# Redesigning a minibinder against a DUF4440 protein

The starting design was a helical minibinder of 84 residues, set against a DUF4440 domain-containing protein from Paenibacillus rigui. Every structure and outcome here came from a structural model, so the effects are plausible predictions that remain untested.

Target sequence: MPKRRHRRRTLKRVKESGVLIRTKEVIGGQVMNPSIEAALLALKEKALEATRQGDSEFYRHYLAEGAIAVGPFGILDKEGIVAQMASGSTRFRSSKIEDTRVMALSSQSGLVTYKATFETSNEGGAKVSSMFVTTVYAQIDGVWQGVFYQQTPLQK

Starting binder: ANITAGEVFLLFWFVYVLLAKDGTPEGKRAYEEARRAIKAVLERDDLSNEEAAREFRRIIAEGARQLGKEIPEEFLRYLDELAR

Co-folded model of the target and the binder:
């Protein structure tokens, strides 16, 4: 994608100048900038791996300063989320990720949601935990960062 | 003990909210002490769930005592659930 750009725009764009036109007036619907979707999916994959490893240093950079996690046990701020990663409590033996969906909210914000099933095992056999996960991202000073996290544990 | 990763994650979430959320130096120290002690209990392979939950309760009660805090009833119920 070359560079120089310049303008513009306006009214109705034609298809042949269409690289930038794909982002013009249809934001928040199904017409989504592919680079935003790719960026958020890549962040989701990196965050899952960091969670598996308990990589709290990744989370210090991945999270915006005002980031929160909301759950039935209260709200964690960024320091609390980082502490959760550092605790070692996030490790798992395997994971299955299903039904991933990305939604653009603006040219600089969006969310990723998916179903996660994590397998752990101890004496007495393997156990699994399933949940829906949503993370909202914003682009802050040119960098995509997580701003809001919520999980919904699935029953039995 | 046979406690899932999800249950451990929630346990540490409760402990953080109880001891460290207010951001005081003494709360953060109490949280780190409790976190290390709970992790040591989780690493033992000779405890039943009931025995592990009793240790978690003892550790968390000590942290709460240091800060003059009471353990919320829903957290006590959660510890009882882990014992099963």

The binder's first helix made most of the contact. Its W13 lay against the target's strand and loop between A69 and L76, while its L10 and F14 met target F73. Binder F9, F12 and Y16 followed the target's helix around Q84 and the loop beyond it. The binder's opening loop rested on target K127, and its second helix reached target E79, A83 and S87. Each mutant was made from the best design so far and compared with it.

1. The first swap was T to W at position 4, in the binder's opening loop, where the threonine leaned on target K127. The calculation strongly disfavored it. The mutant could not be placed reliably on the target, perhaps because the large indole ring had no room beside that stretch of chain.

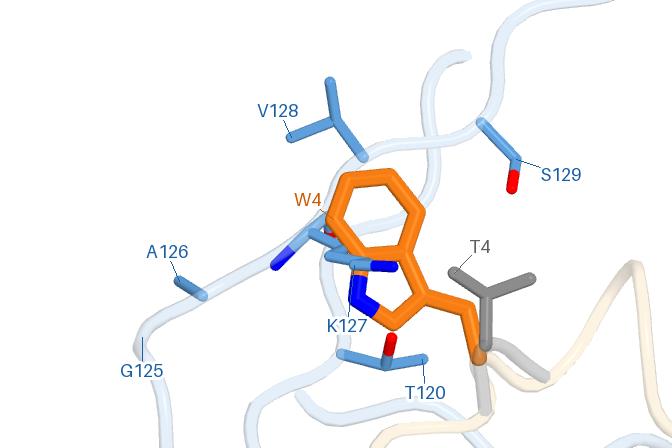
T to W at position 4, overlaid on the earlier pose, with the old side chain in gray, the new one in orange and target residues including T120, K127 and S129 in blue. In every panel, a dashed line is a polar contact in that particular model; the text goes by what most predictions agree on, which may be fewer bonds.

2. Two swaps came together: I to L at position 3 and F to Q at position 9. Binder I3 only grazed target N122, while F9, in the first helix, lay against target Q84 and T90 and made a backbone hydrogen bond to Q84. The modelled interaction got stronger, and both swaps were kept. Binder L3 remained peripheral, but Q9 formed a hydrogen bond to target Q151. That polar pairing may explain the gain, though this mutant could not separate the two swaps.

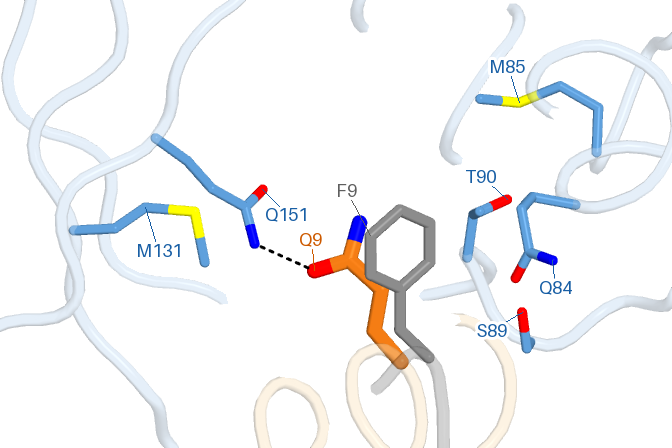
F to Q at position 9, with target Q84, T90 and Q151.

3. G to L at position 6 added a side chain early in the first helix, where glycine had offered only a backbone hydrogen bond to target S129. This mutant was favored by the calculation and carried forward. The leucine nestled against target S129, M131 and P153, probably covering a partly hydrophobic patch that glycine left open. Binder A5 lost its packing against target T120.

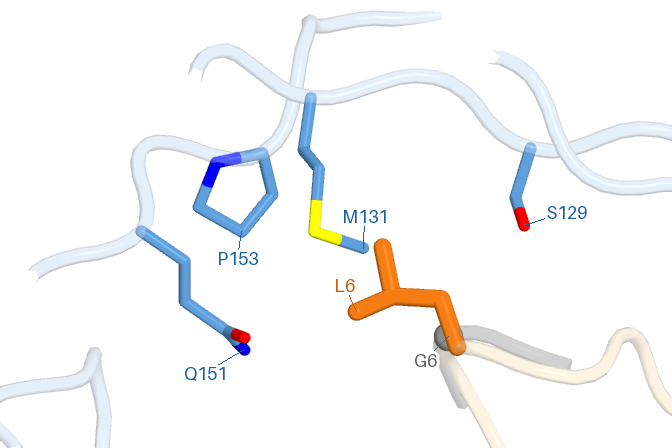
G to L at position 6, with target S129, M131 and P153.

4. In the binder's fourth helix, E to L at position 74 replaced a glutamate that just brushed target F73. The modelled interaction became far weaker, with no dependable bound arrangement. So faint a contact did not explain so large a loss.

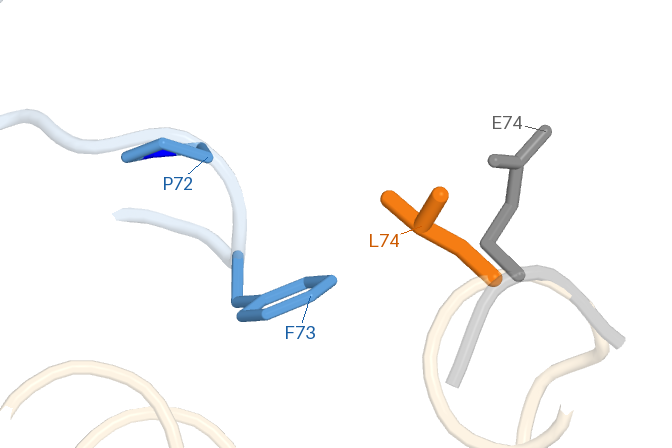
E to L at position 74, overlaid on the earlier pose beside target P72 and F73.

5. Q to F at position 9 restored the original ring in place of a residue that hydrogen-bonded to target Q151 and, through the backbone, to target Q84. It was strongly disfavored, and the model found no convincing way to seat the binder. Phenylalanine cannot make the side-chain bond, which suggested that the glutamine mattered. The starting design had accommodated this ring, however, so the leucines added since may have made it harder to fit.

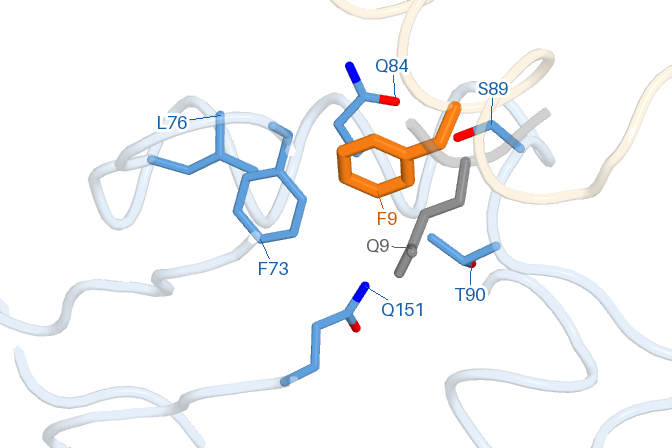
Q to F at position 9, among target F73, Q84, T90 and Q151.

6. A to G at position 5 removed a methyl group at the start of the first helix, where alanine lightly touched target S89, R91, T120 and S129. The calculation favored the swap, making this the best design so far. Glycine kept light contact with all of those but R91, and binder N2 lost a backbone hydrogen bond to target K127. The smaller residue may have let the helix end settle more comfortably, but the contacts gave no clear reason.

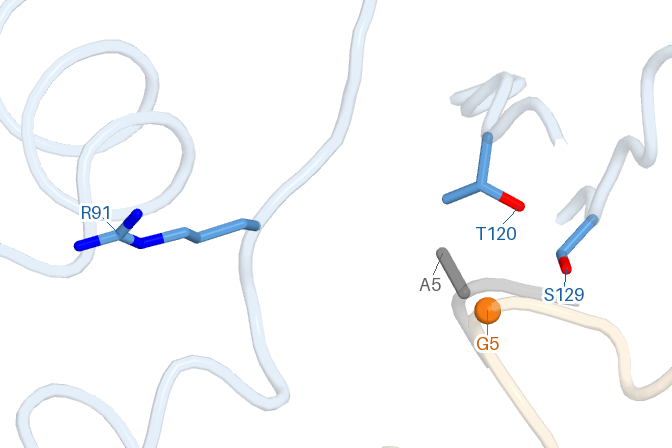
A to G at position 5, near target R91, T120 and S129.

7. F to L at position 12 exchanged a first-helix ring that rested on target S87 and S89. The modelled interaction weakened. Leucine held on to target S89 alone, suggesting that it lacked the reach to cover both serines.

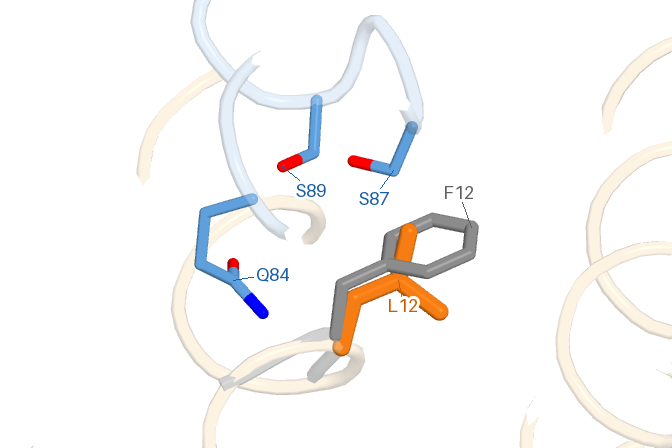
F to L at position 12, with target Q84, S87 and S89.

8. Next came W to Y at position 13. The tryptophan lay across target A69, V70, G71, F73 and L76 and hydrogen-bonded to the backbone of target G74. The calculation disfavored this mutant heavily and left its placement uncertain. Although tyrosine is also an aromatic hydrogen-bond donor, it probably could not reproduce both the indole's broad face and the position of its NH group.

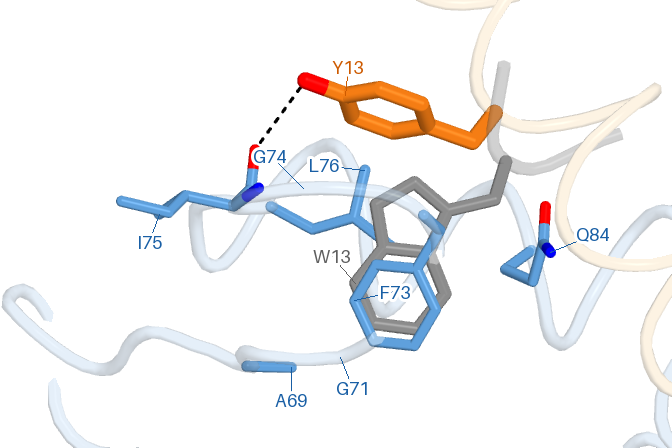
W to Y at position 13, with target A69, G71, F73, G74 and L76.

9. Q to H at position 9 put a polar ring where glutamine bonded to target Q151. The result was a weaker modelled interaction. Histidine kept that bond and also bonded to target Q84, while binder W13 gained contact with target Q151 and binder V8 came away from target S89. The rigid ring may have shifted the surrounding fit at a cost that extra hydrogen bonding did not repay.

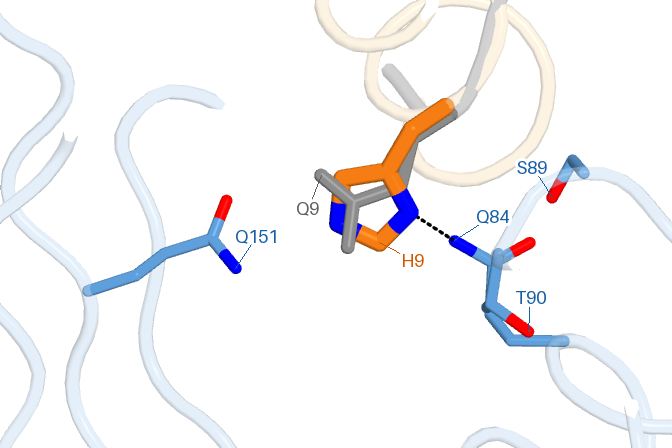
Q to H at position 9, with target Q84, S89 and Q151.

10. K to E at position 21 reversed a charge near the end of the first helix, where the lysine skimmed target I75. The swap was disfavored by the calculation. Glutamate made the same glancing contact, so the cause may have been electrostatic: acidic residues tend to suit a helix's C-terminal end poorly, and this stretch of the target carries the acidic D77 and E79.

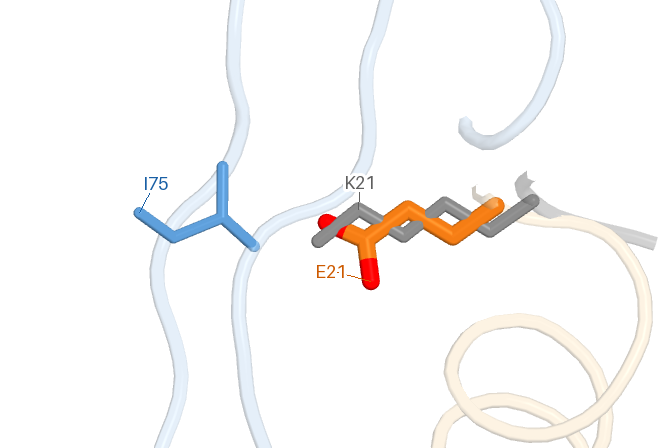
K to E at position 21, beside target I75.

11. This mutant combined L to F at position 6 with K to R at position 28. The leucine sat against target S129 and P153, and the lysine, in the second helix, formed a salt bridge with target E79. Together the swaps weakened the modelled interaction. Binder F6 met target M131 and P153 but no longer S129, while R28 scarcely reached target E79. The altered packing, the lost salt bridge or both could have been responsible.

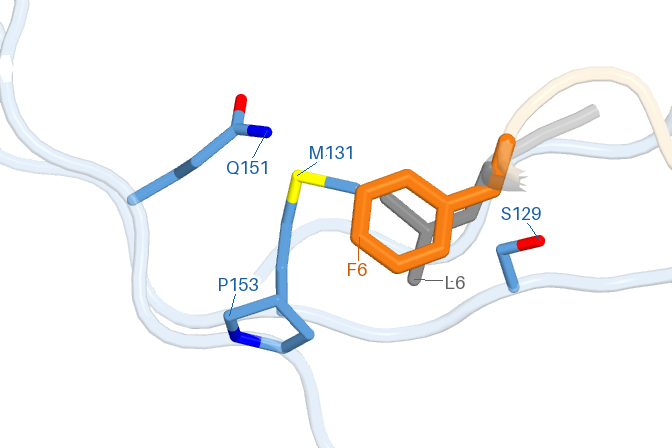
L to F at position 6, with target S129, M131 and P153.

12. R to Y at position 35 changed a second-helix residue that lay against target S87. The calculation disfavored the tyrosine. It still met that serine, but binder F12 no longer did, so the new ring may have disturbed a contact shared by the two helices.

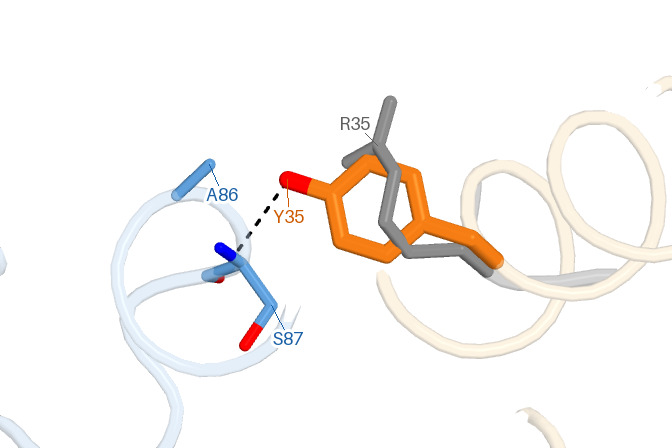
R to Y at position 35, next to target A86 and S87.

13. R to P at position 35 replaced the same arginine beside target S87. The modelled interaction got much weaker, and no trustworthy complex emerged. Proline lacks the backbone NH that helices rely on, so it probably distorted the second helix.

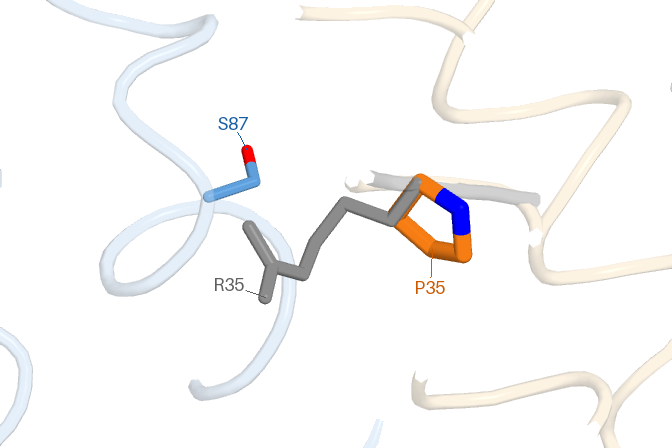
R to P at position 35, overlaid on the earlier pose beside target S87.

14. Y to H at position 78 altered a fourth-helix ring that touched target F73. The calculation favored it, and the swap was kept. Histidine rested on the same target residue. Its smaller ring may have fitted more easily, although the contacts did not show why.

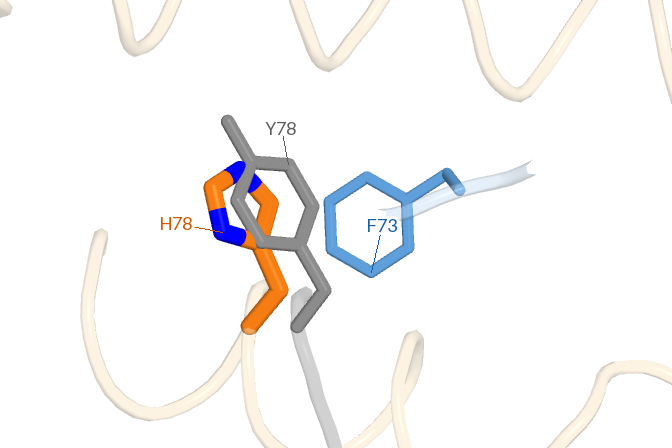
Y to H at position 78, with target F73.

15. A to P at position 1 was paired with E to R at position 74. The alanine had no lasting contact with the target, and the glutamate by now lay against target F73. The modelled interaction was essentially unchanged, so neither swap was kept. Proline stayed free of the target, and arginine took over the glutamate's contact. Binder W13 gained contact with target F73 as binder V17 lost it with target G74, possibly an even trade.

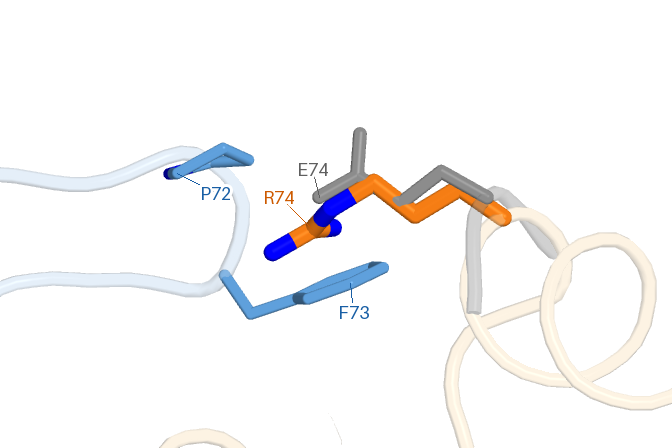
E to R at position 74, with target P72 and F73.

16. E to R at position 74 was then made alone, again replacing the glutamate against target F73. The calculation showed no real preference, and the glutamate stayed. Arginine kept the contact and added a hydrogen bond to the backbone of target P72, with the same trade at binder W13 and V17. Since either charge was tolerated and leucine was not, this position seemed to need a polar side chain.

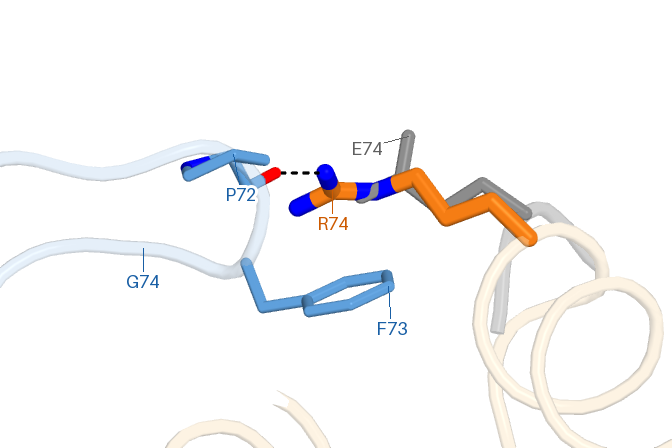
E to R at position 74, with target P72, F73 and G74.

17. Y to W at position 16 enlarged a first-helix ring that covered target L76, G80 and A83 and hydrogen-bonded to the backbone of G80. The modelled interaction held about level, and the tyrosine was retained. Tryptophan lost the bond but extended the packing to target E79, changes that may have cancelled out.

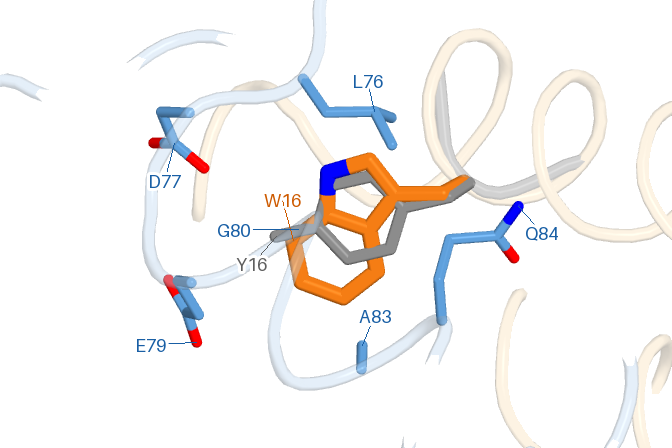
Y to W at position 16, with target L76, E79, G80 and A83.

18. K to N at position 39 shortened a second-helix residue that had no consistent target contact. This mutant was disfavored by the calculation. Asparagine grazed target S87, binder W13 gained contact with target F73, and binder G5 lost a backbone hydrogen bond to target T120. Asparagine is a poorer helix former than lysine, so the cost may have come indirectly through the binder's shape.

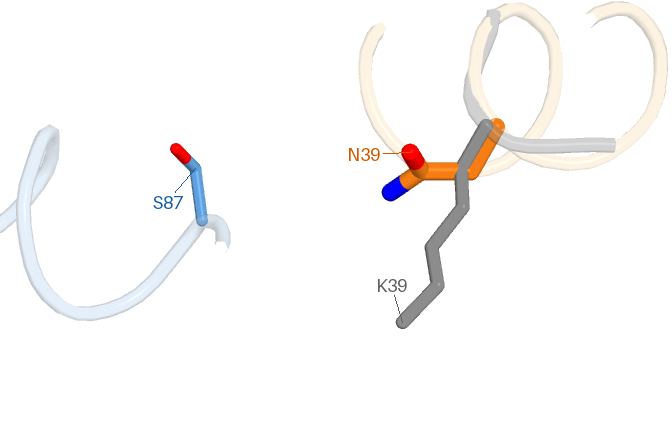
K to N at position 39, near target S87.

19. F to A at position 14 removed a first-helix ring that leaned on target F73. The calculation was roughly indifferent, and the swap was not carried forward. Alanine still touched target F73, which gained binder W13 as a neighbor and lost binder F75. Binder V17 also left target G74, and binder L6 lost its backbone bond to target S129. Other residues around target F73 may have compensated for the missing ring.

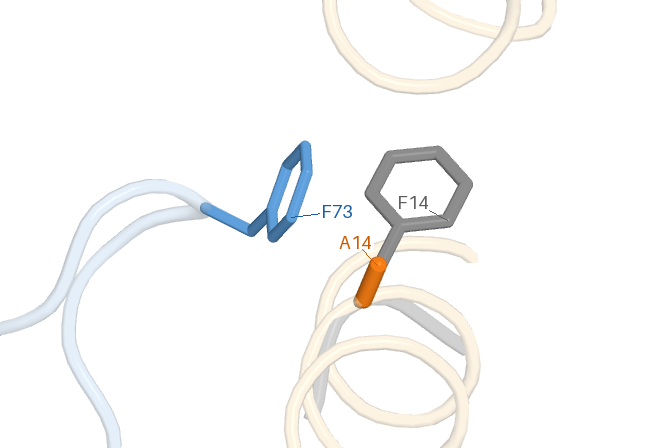
F to A at position 14, beside target F73.

The best design overall was mutant 14, which the calculation strongly favored over the start and modelled with a confident interface. It carried I to L at position 3, A to G at position 5, G to L at position 6, F to Q at position 9 and Y to H at position 78.

Final binder: ANLTGLEVQLLFWFVYVLLAKDGTPEGKRAYEEARRAIKAVLERDDLSNEEAAREFRRIIAEGARQLGKEIPEEFLRHLDELAR

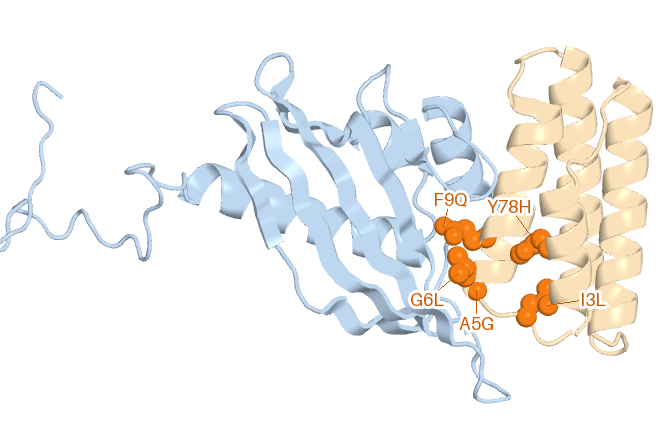
The whole final complex, with the target in pale blue, the binder in pale orange and side chains that differ from the start as orange spheres.

Against this target, the predictions favored a binder anchored by its first helix. That helix did best with glycine at position 5, leucine at 6 against target S129 and P153, and a flexible, polar glutamine at 9 bonded to target Q151. It also called for aromatic side chains: phenylalanine at 12, tryptophan at 13 over the target's strand and loop, and tyrosine or tryptophan at 16. The ring at position 14 was dispensable.

Around that anchor, the predictions favored arginine at binder position 35 and, beside target F73, histidine at 78 and a residue of either charge at 74. Binder K28 supplied a salt bridge to target E79, though its value was never tested alone. The calculation argued against glutamate at binder position 21 and asparagine at 39, despite how little the lysines there touched the target. Its heaviest penalties fell on tryptophan at position 4, a return to phenylalanine at 9, tyrosine at 13, proline at 35 and leucine at 74.